# Substitutions in a minibinder against a *Rodentolepis nana* protein kinase domain

The target is a protein kinase domain-containing protein from *Rodentolepis nana*.

Target sequence: MKTPVRWSSPEALGNEGMVNSKSDVWQFGILSYEVFTHGATPYEHYKDKDDAGRAIQRGETLERPSLCPEEYYALMTDCWQLSQDSRPTFREVKRKLEELIESVDERFVPDWANYF

Starting binder sequence: MRLLGIITADPEKFEEIKELVNADMEESVERLKEKGFTFISLLHPEDGLYIVAVRDKEGRRVALVFWEED

Structure prediction before any mutation:
């Protein structure tokens, strides 16, 4: 059961044996892209999915959506580092998200979500 | 488990969703479905993070980020 090409990390497309939690970090970046574009297809300027896959493998990343704050986009580009080792761990992603959030109790949703 | 945050590009959607969601992921998803949202996906890496994607009737995407204590 394979993730569609446009949502796949470079290693998922080229070397499935290298897939690990950093591959899921890539997918988190793509999920974020979908939120800030209201569901746009990643790499949609490539009509052929194989062309999109080649772009992913050579390191082409998605441009910042107009609705996406620069600080959030920086996290997304960190998730899209070509080298898995250069990507944050999910623990680091969580810490970055917390840095972007003013604290709230468990039942109250942070206001920062209005700006991402 | 706690709700870490809501990721959305739309302030009106944020206000709508914050009225419906809580620290209970399944309950939050069900309440969103009752209001016309569609479940899209769940991303669950092995380090206690759950990210639920939903969309409203107009196709606008929202993510809920849940975290289990480590």
């Amino acid at each position: 059961m394979k993730t569609p090409v446009r949502w796949s990390s470079p290693e998922a497309l080229g070397n499935e044996g290298m897939v690990n939690s950093k591959s899921d970090v890539w997918q988190f970046g793509i999920l974020s892209y979908e939120v800030f574009t209201h569901g746009a297809t990643p790499y949609e300027h490539y009509k052929d999915k194989d062309d999109a896959g080649r772009a992913i493998q050579r390191g082409e990343t998605l441009e910042r959506p107009s609705l996406c704050p620069e600080e959030y986009y920086a996290l997304m580009t960190d998730c899209w580092q070509l080298s898995q080792d250069s990507r944050p761990t999910f623990r680091e992603v969580k810490r970055k998200l917390e840095e972007l959030i003013e604290s709230v109790d468990e039942r109250f949703v942070p206001d920062w979500a209005n700006y991402f | 488990m706690r709700l870490l945050g809501i990721i959305t590009a739309d302030p009106e959607k944020f206000e709508e969703i914050k009225e419906l969601v809580n620290a209970d992921m399944e309950e939050s998803v069900e309440r969103l479905k009752e209001k016309g949202f569609t479940f899209i996906s769940l991303l669950h890496p092995e380090d206690g993070l759950y990210i639920v994607a939903v969309r409203d009737k107009e196709g606008r995407r929202v993510a809920l980020v849940f975290w289990e204590e480590d």

Both the complexes and the binding effects described here were computed, by modelling each interface and scoring it; nothing was measured.

## Round 1: F14Y

Consequence of F14Y: predicted binding was preserved, about level with the starting design, which stayed the incumbent. Binder residue 14 sits in helix 1. Neither Phe14 nor Tyr14 held a steady contact with the target, so the added hydroxyl probably had little to act on.

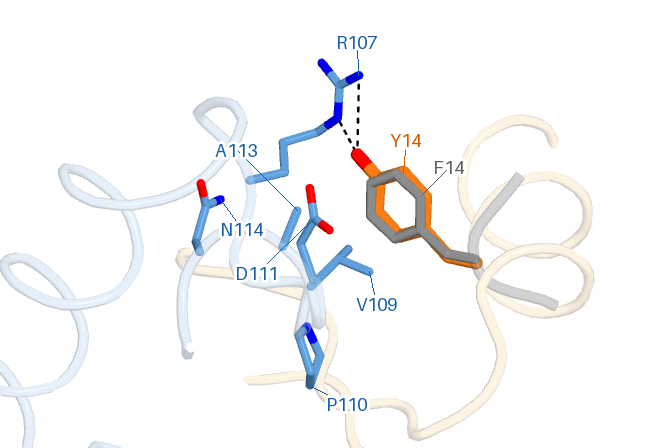
F14Y in close-up, with the old side chain gray, the new one orange, and target residues including Val109, Pro110 and Asp111 blue. Dashes in these pictures mark polar contacts in a single prediction; only those that persist from model to model count as bonds in the text.

## Round 2: A9I + F14L

Following A9I + F14L, the target was predicted to be bound far worse than by the incumbent, so neither substitution was kept. Ala9, in a binder loop, had rested against Phe36 and Leu67 of the target. With both changes in place, the model no longer settled on a reliable placement. The bulkier Ile9 may have crowded that spot, but the round can't separate it from F14L.

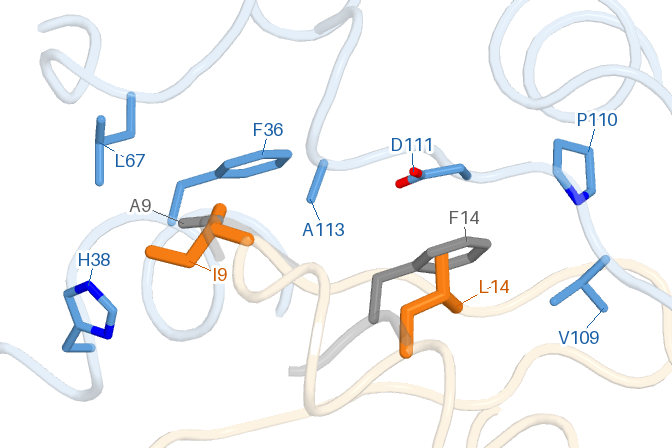
A9I and F14L in close-up, with target residues including Phe36, Leu67 and Val109.

## Round 3: P45L + A53I

The substitutions evaluated here were P45L + A53I, and the resulting binder was predicted to be looser than the incumbent, which stayed in place. Leu45, in a loop, still touched the target's Phe90, as Pro45 had. In strand 3, Ile53 lost Ala53's steady contact with Leu31. Elsewhere, the binder's Leu43 let go of Phe28 and its Arg61 let go of Val35. The larger side chain at 53 may have disturbed the fit, though the two changes were not tested apart.

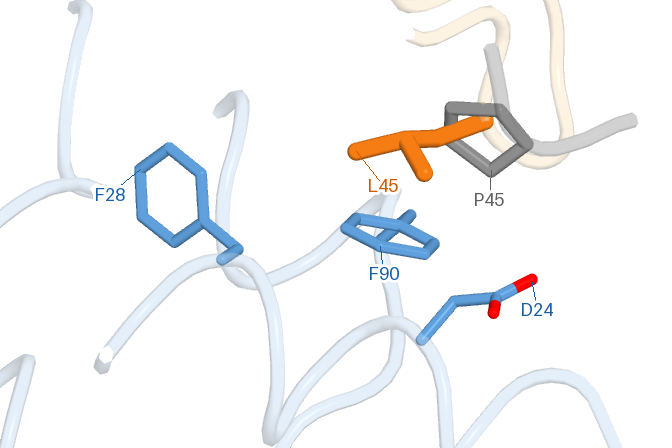
P45L in close-up, with target residues Asp24, Phe28 and Phe90.

## Round 4: A9D

Consequence of A9D: binding was predicted to be far weaker, and the incumbent stayed. Ala9 had lain against Phe36 and Leu67, two hydrophobic target residues. With Asp9 there was no dependable placement of the binder at all. A negative charge is a poor match for such greasy surroundings, which is the likely reason.

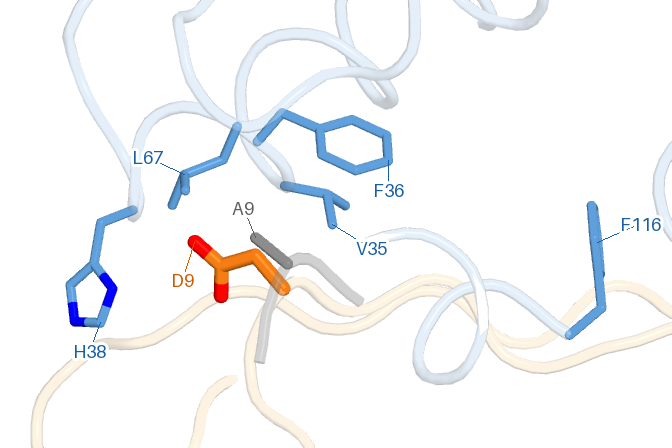
A9D in close-up, with target residues including Phe36, His38 and Leu67.

## Round 5: A63M

Following A63M, the target was predicted to be bound about as well as by the incumbent, which was retained. Ala63, in strand 4, had only grazed Leu31 and Val35. The longer Met63 reached Phe28, Leu31, Ser32 and Val35 of the target. The binder also shifted: its Leu4 gained Lys94, while its Ile51 lost Leu31. The extra contact may have been offset by that rearrangement.

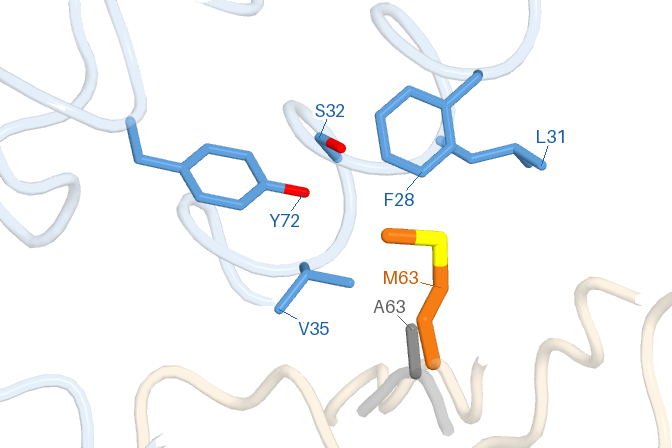
A63M in close-up, with target residues including Phe28, Leu31 and Val35.

## Round 6: I6L + R61L

The substitutions evaluated here were I6L + R61L, and the resulting binder was predicted to be about as tight as the incumbent, which stayed. Ile6, in strand 1, had no steady contact; Leu6 met the target's Pro110. In a loop on the binder, Arg61 had touched Glu34, Val35, His38 and Gly39 and formed a salt bridge with Glu34. Leu61 kept only Glu34 and Val35. An uncharged side chain cannot make that salt bridge, so a gain at 6 may have masked a cost at 61.

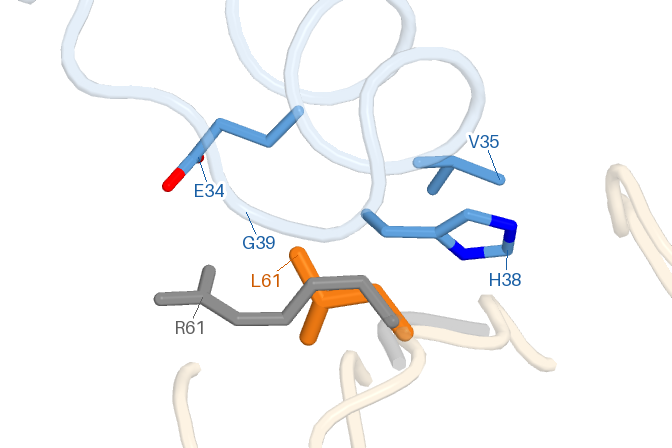
R61L in close-up, with target residues Glu34, Val35, His38 and Gly39.

## Round 7: R2E

Consequence of R2E: predicted binding was essentially preserved, and the incumbent did not change. Arg2, in strand 1, had made slight contact with the target's Glu98; Glu2 made equally slight contact with Lys94. The target offers both charges here, so either side chain could find an opposite partner, which may be why the reversal mattered so little. The binder's Leu4 also gained Lys94.

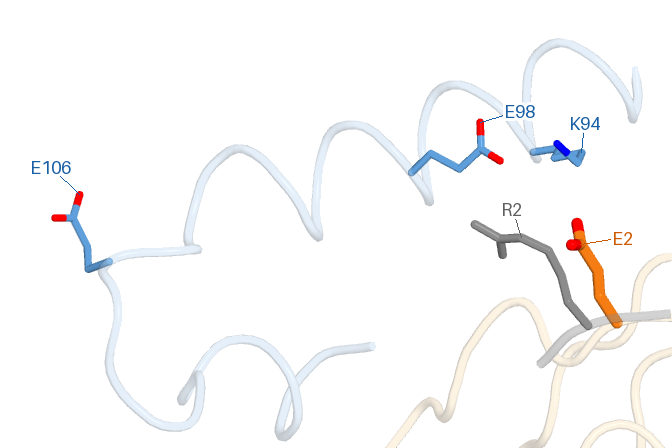
R2E in close-up, with target residues Lys94, Glu98 and Glu106.

## Round 8: I6L

Following I6L, the target was predicted to be bound better than by the incumbent, so Leu6 was carried forward. Where Ile6 had no steady contact, Leu6 lightly touched Trp112 and Phe116, and the neighboring Leu4 gained Lys94. Leucine and isoleucine are equally large and differ only in branching, so a small change of shape may have helped. Contacts this slight do not fully explain the gain.

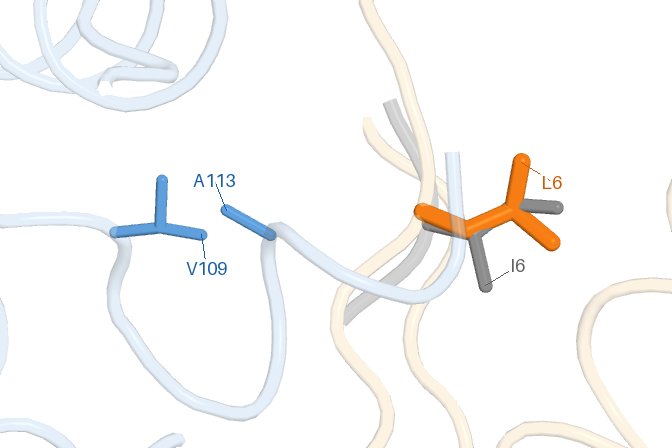
I6L in close-up, with target residues Val109 and Ala113.

## Round 9: L4I + T8P

The substitutions evaluated here were L4I + T8P, and the resulting binder was predicted to be far looser than the incumbent, which stayed. Ile4, in strand 1, kept Leu4's contact with Lys94. Thr8, in the next loop, had brushed Val35, Phe36 and Tyr115; Pro8 held nothing steadily. The binder shifted, with Ala9 trading Leu67 for Val35, Phe14 losing Phe116 and Leu43 losing Phe28, despite new contacts from His44 to Phe90 and Ala53 to Leu31. Proline's rigidity may have altered the loop, but the pair was not separated.

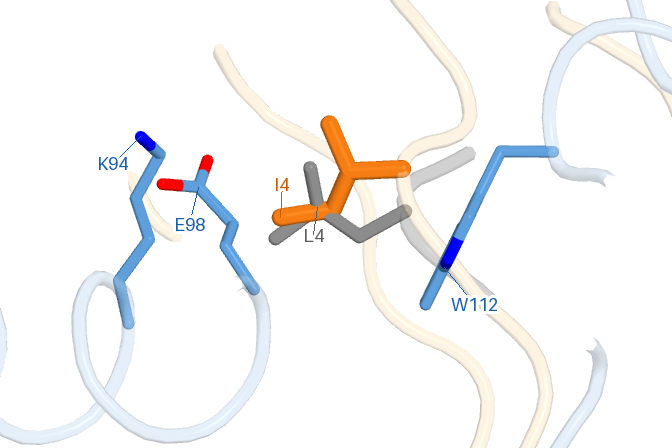
L4I in close-up, with target residues Lys94, Glu98 and Trp112.

## Round 10: I7V + A63V

Consequence of I7V + A63V: binding was predicted to be far weaker, and neither change was kept. Ile7, in strand 1, had touched Phe28, Val35, Phe36 and Tyr72. The smaller Val7 kept Val35 and Phe36, added Phe116, and lost the other two. Val63 made firmer contact with Val35 than Ala63 had. The binder also shifted, and its Phe14, Leu43 and Ile51 each exchanged or lost contacts. Reduced filling at 7 is one plausible cause, but the joint change leaves it unproven.

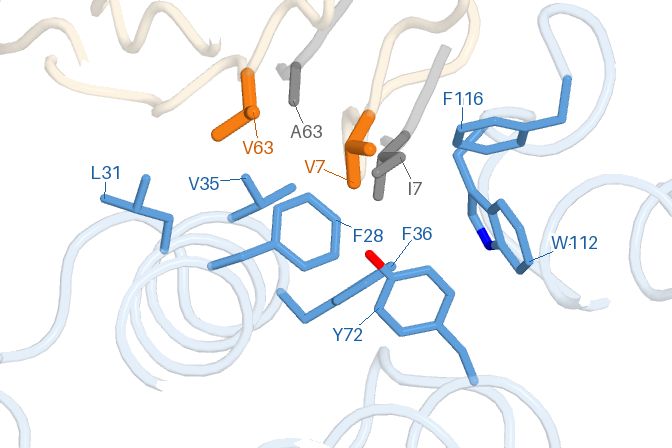
I7V and A63V in close-up, with target residues including Phe28, Val35, Phe36 and Tyr72.

## Round 11: R61K

Following R61K, the target was predicted to be bound worse than by the incumbent, so Arg61 stayed. Lys61 kept the salt bridge with Glu34 and the contact with Val35. It lost His38 and Gly39, including a hydrogen bond from the backbone of residue 61 to His38. Two contacts elsewhere also went: Leu4 with Lys94 and Ile51 with Leu31. Positive charge alone seems not to have been enough; arginine's broader head group probably covered more of this surface.

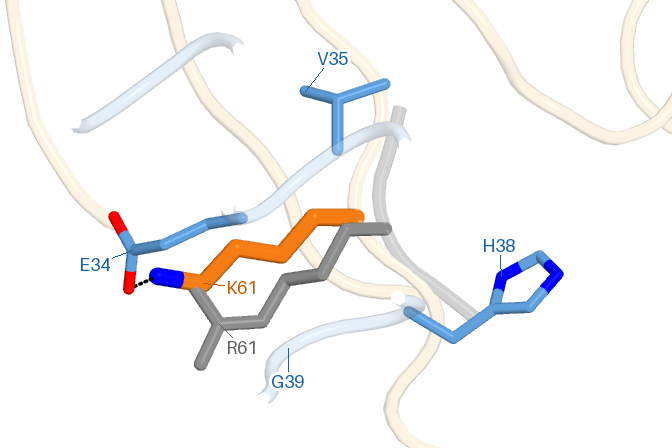
R61K in close-up, with target residues Glu34, Val35, His38 and Gly39.

## Round 12: D10R + F14W

The substitutions evaluated here were D10R + F14W, and the resulting binder was predicted to be looser than the incumbent, which was retained. Asp10, in a loop, had no steady partner, and Arg10 only grazed His38. In helix 1, Phe14 had rested on Phe116, whereas Trp14 met Val109 instead. Arg61 also lost Val35. The larger aromatic ring may have fitted less well, but D10R could equally have contributed.

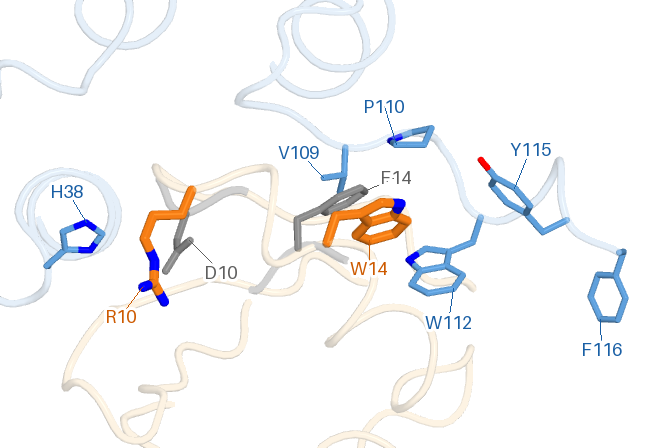
F14W and D10R in close-up, with target residues including His38, Val109 and Phe116.

## Round 13: A9F

Consequence of A9F: binding was predicted to be far weaker, and the incumbent stayed. Ala9 had again been lying against Phe36 and Leu67. With Phe9, the model found no trustworthy placement. Phenylalanine suits hydrophobic surroundings, so its much greater size is the likelier problem.

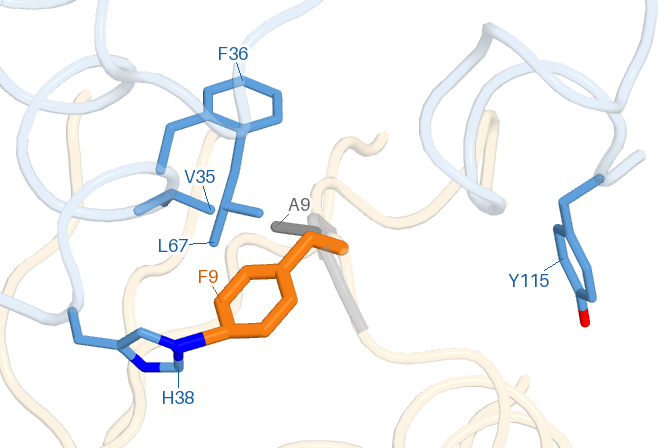
A9F in close-up, with target residues including Phe36, His38 and Leu67.

## Round 14: L4I + I40V

Following L4I + I40V, the target was predicted to be bound far better than by the incumbent, and both substitutions were carried forward. Ile4 kept the contact with Lys94, and Val40, in strand 2, lightly touched Gln27, where Ile40 had no steady partner. The larger change was a shift that brought the binder's Leu42 against Asp24, Phe28 and Leu31. In exchange, Leu43 lost Phe28, Pro45 lost Phe90 and Ile51 lost Leu31. Leu42's new hydrophobic contacts may account for the gain, but the credit cannot be divided between the two changes.

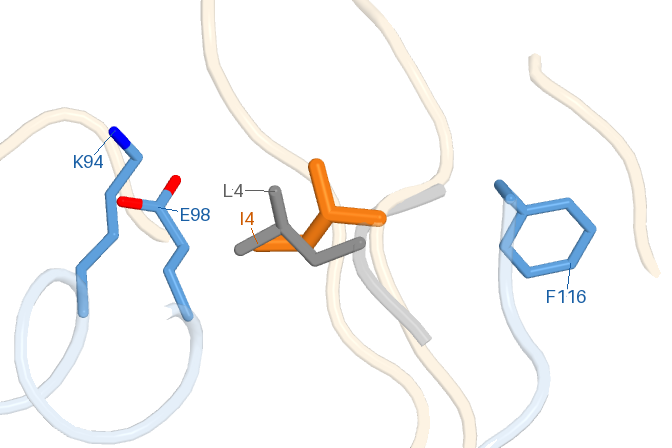
L4I in close-up, with target residues Lys94, Glu98 and Phe116.

## Round 15: I7K

The substitution evaluated here was I7K, and the resulting binder was predicted to be far looser than the incumbent, which stayed. Ile7 had touched Phe36, Tyr72 and Trp112; Lys7 kept only Tyr72. The hydrogen bond from Glu46's backbone to the target's Arg91 also disappeared. Putting a charged side chain among aromatic residues, in place of a hydrophobic one, probably explains much of the loss.

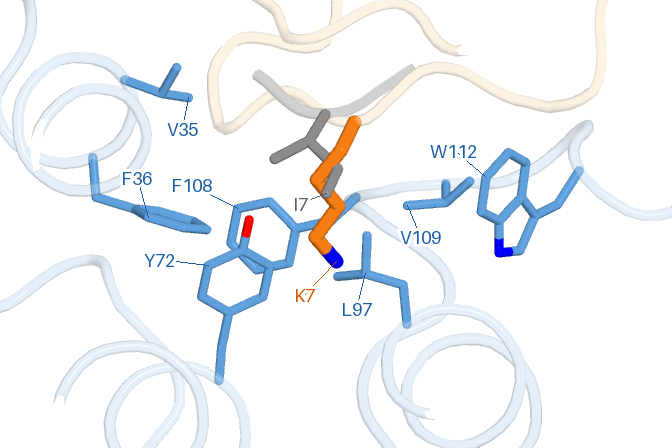
I7K in close-up, with target residues including Phe36, Tyr72 and Trp112.

## Round 16: A9S

Consequence of A9S: binding was predicted to be far weaker, and Ala9 was retained. Ser9 kept Phe36 and Leu67 and even added a hydrogen bond to His38. The binder shifted, however, and Leu42 lost Asp24, Phe28 and Leu31. Arg2 gained a salt bridge with Glu98 but came near the like-charged Lys94, and Leu43 gained Asp24. The local contacts do not explain the result; the loss around Leu42 may.

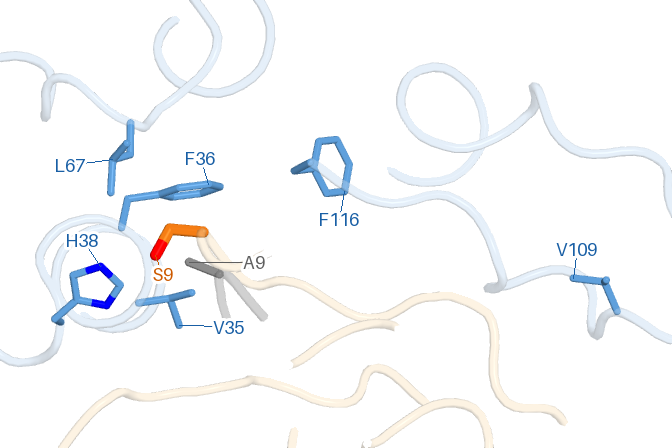
A9S in close-up, with target residues including Phe36, His38 and Leu67.

## Round 17: P11S + A63V

Following P11S + A63V, the target was predicted to be bound far worse than by the incumbent, so neither was kept. Ser11, in helix 1, gained Pro110, and Val63 touched Val35 more firmly than Ala63 had. Yet the binder shifted, and Leu42 again lost Asp24, Phe28 and Leu31. New contacts from Ile7 to Phe28, Ala9 to Val35 and Leu43 to Gln27 evidently did not compensate. Which substitution was responsible remains open.

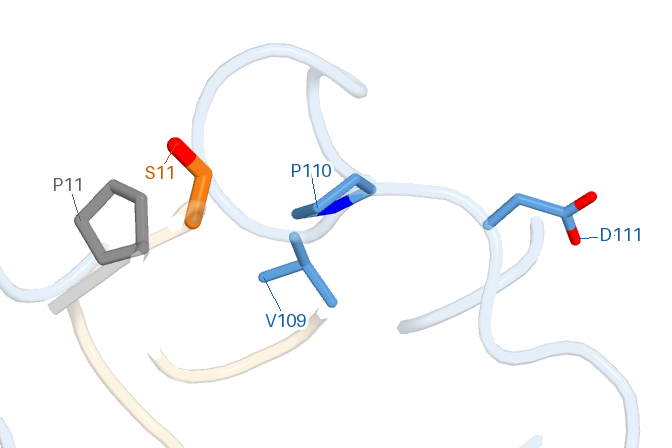
P11S in close-up, with target residues Val109, Pro110 and Asp111.

## Round 18: A53L

The substitution evaluated here was A53L, and the resulting binder was predicted to be looser than the incumbent, which stayed. Leu53 kept Ala53's contact with Leu31 and added Glu34. The binder shifted again: Leu42 lost its three partners, while Ile7 gained Phe28 and Leu43 gained Gln27 and Phe28. The bulkier side chain may have pushed strand 3 out of its preferred position.

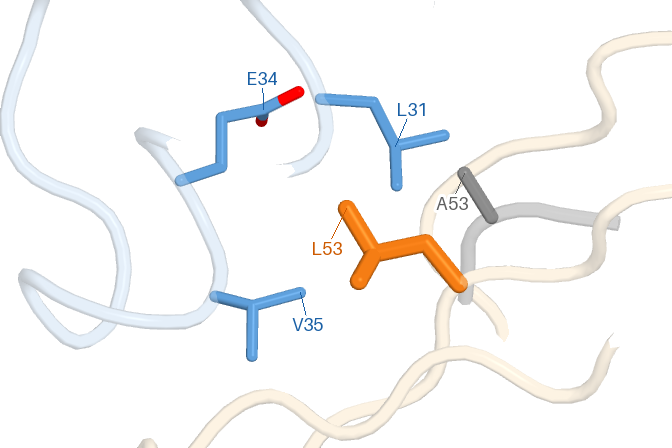
A53L in close-up, with target residues Leu31, Glu34 and Val35.

## The best design: L4I + I6L + I40V

The overall best was the incumbent from round 14, carrying L4I, I6L and I40V. It was predicted to bind far better than the starting design.

Final binder sequence: MRLIGLITADPEKFEEIKELVNADMEESVERLKEKGFTFVSLLHPEDGLYIVAVRDKEGRRVALVFWEED

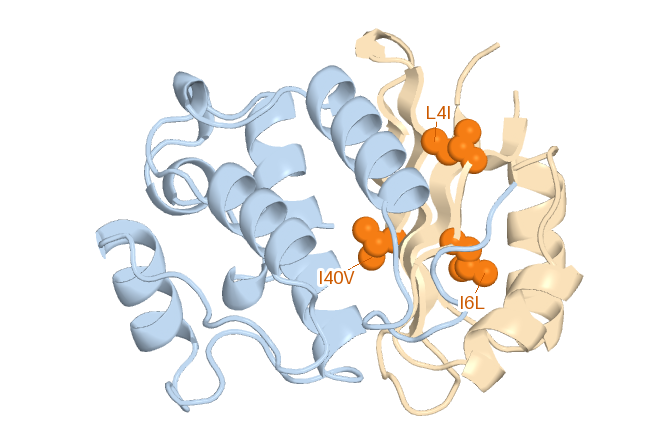
The whole final complex, with the target pale blue, the binder pale orange, and the side chains that differ from the start shown as orange spheres.

## What this target wants from a binder

The predictions favor a hydrophobic core on the binder's strands. Leu42 and Leu64 meet the target's Phe28 and Leu31, and Ile51 and Phe66 also meet Phe28. Losing Leu42's contacts accompanied three of the weaker results, so substitutions that shift the binder away from them look risky.

Position 7 favors isoleucine, facing Phe36, Tyr72 and Trp112. Lysine alone was far worse, and so was valine, though only alongside A63V.

Position 9 favors alanine against Phe36 and Leu67. Asp, Phe and Ser each did far worse alone, as did Ile alongside F14L. Size and charge may explain some of these, but not serine. Position 53 also favors alanine: leucine was worse, as was isoleucine when joined to P45L.

Position 61 favors arginine, beside Glu34 and Val35. Lysine was worse despite keeping its charge. Leucine with I6L only matched the start, while I6L alone beat it, which hints that leucine carries a cost.

Position 6 favors leucine over isoleucine. Isoleucine at 4 and valine at 40 are favored as a pair; L4I also appeared in a far weaker design with T8P, so its own effect is unsettled. Position 2 accepted either charge, at least in the starting design.

Position 14 tolerated tyrosine at the start, but its other changes were never tested alone. Methionine at 63 was neutral, and valine there appeared only in far weaker pairs. Those positions remain open questions, and the safest course is to avoid bulk or charge at 9 and charge at 7.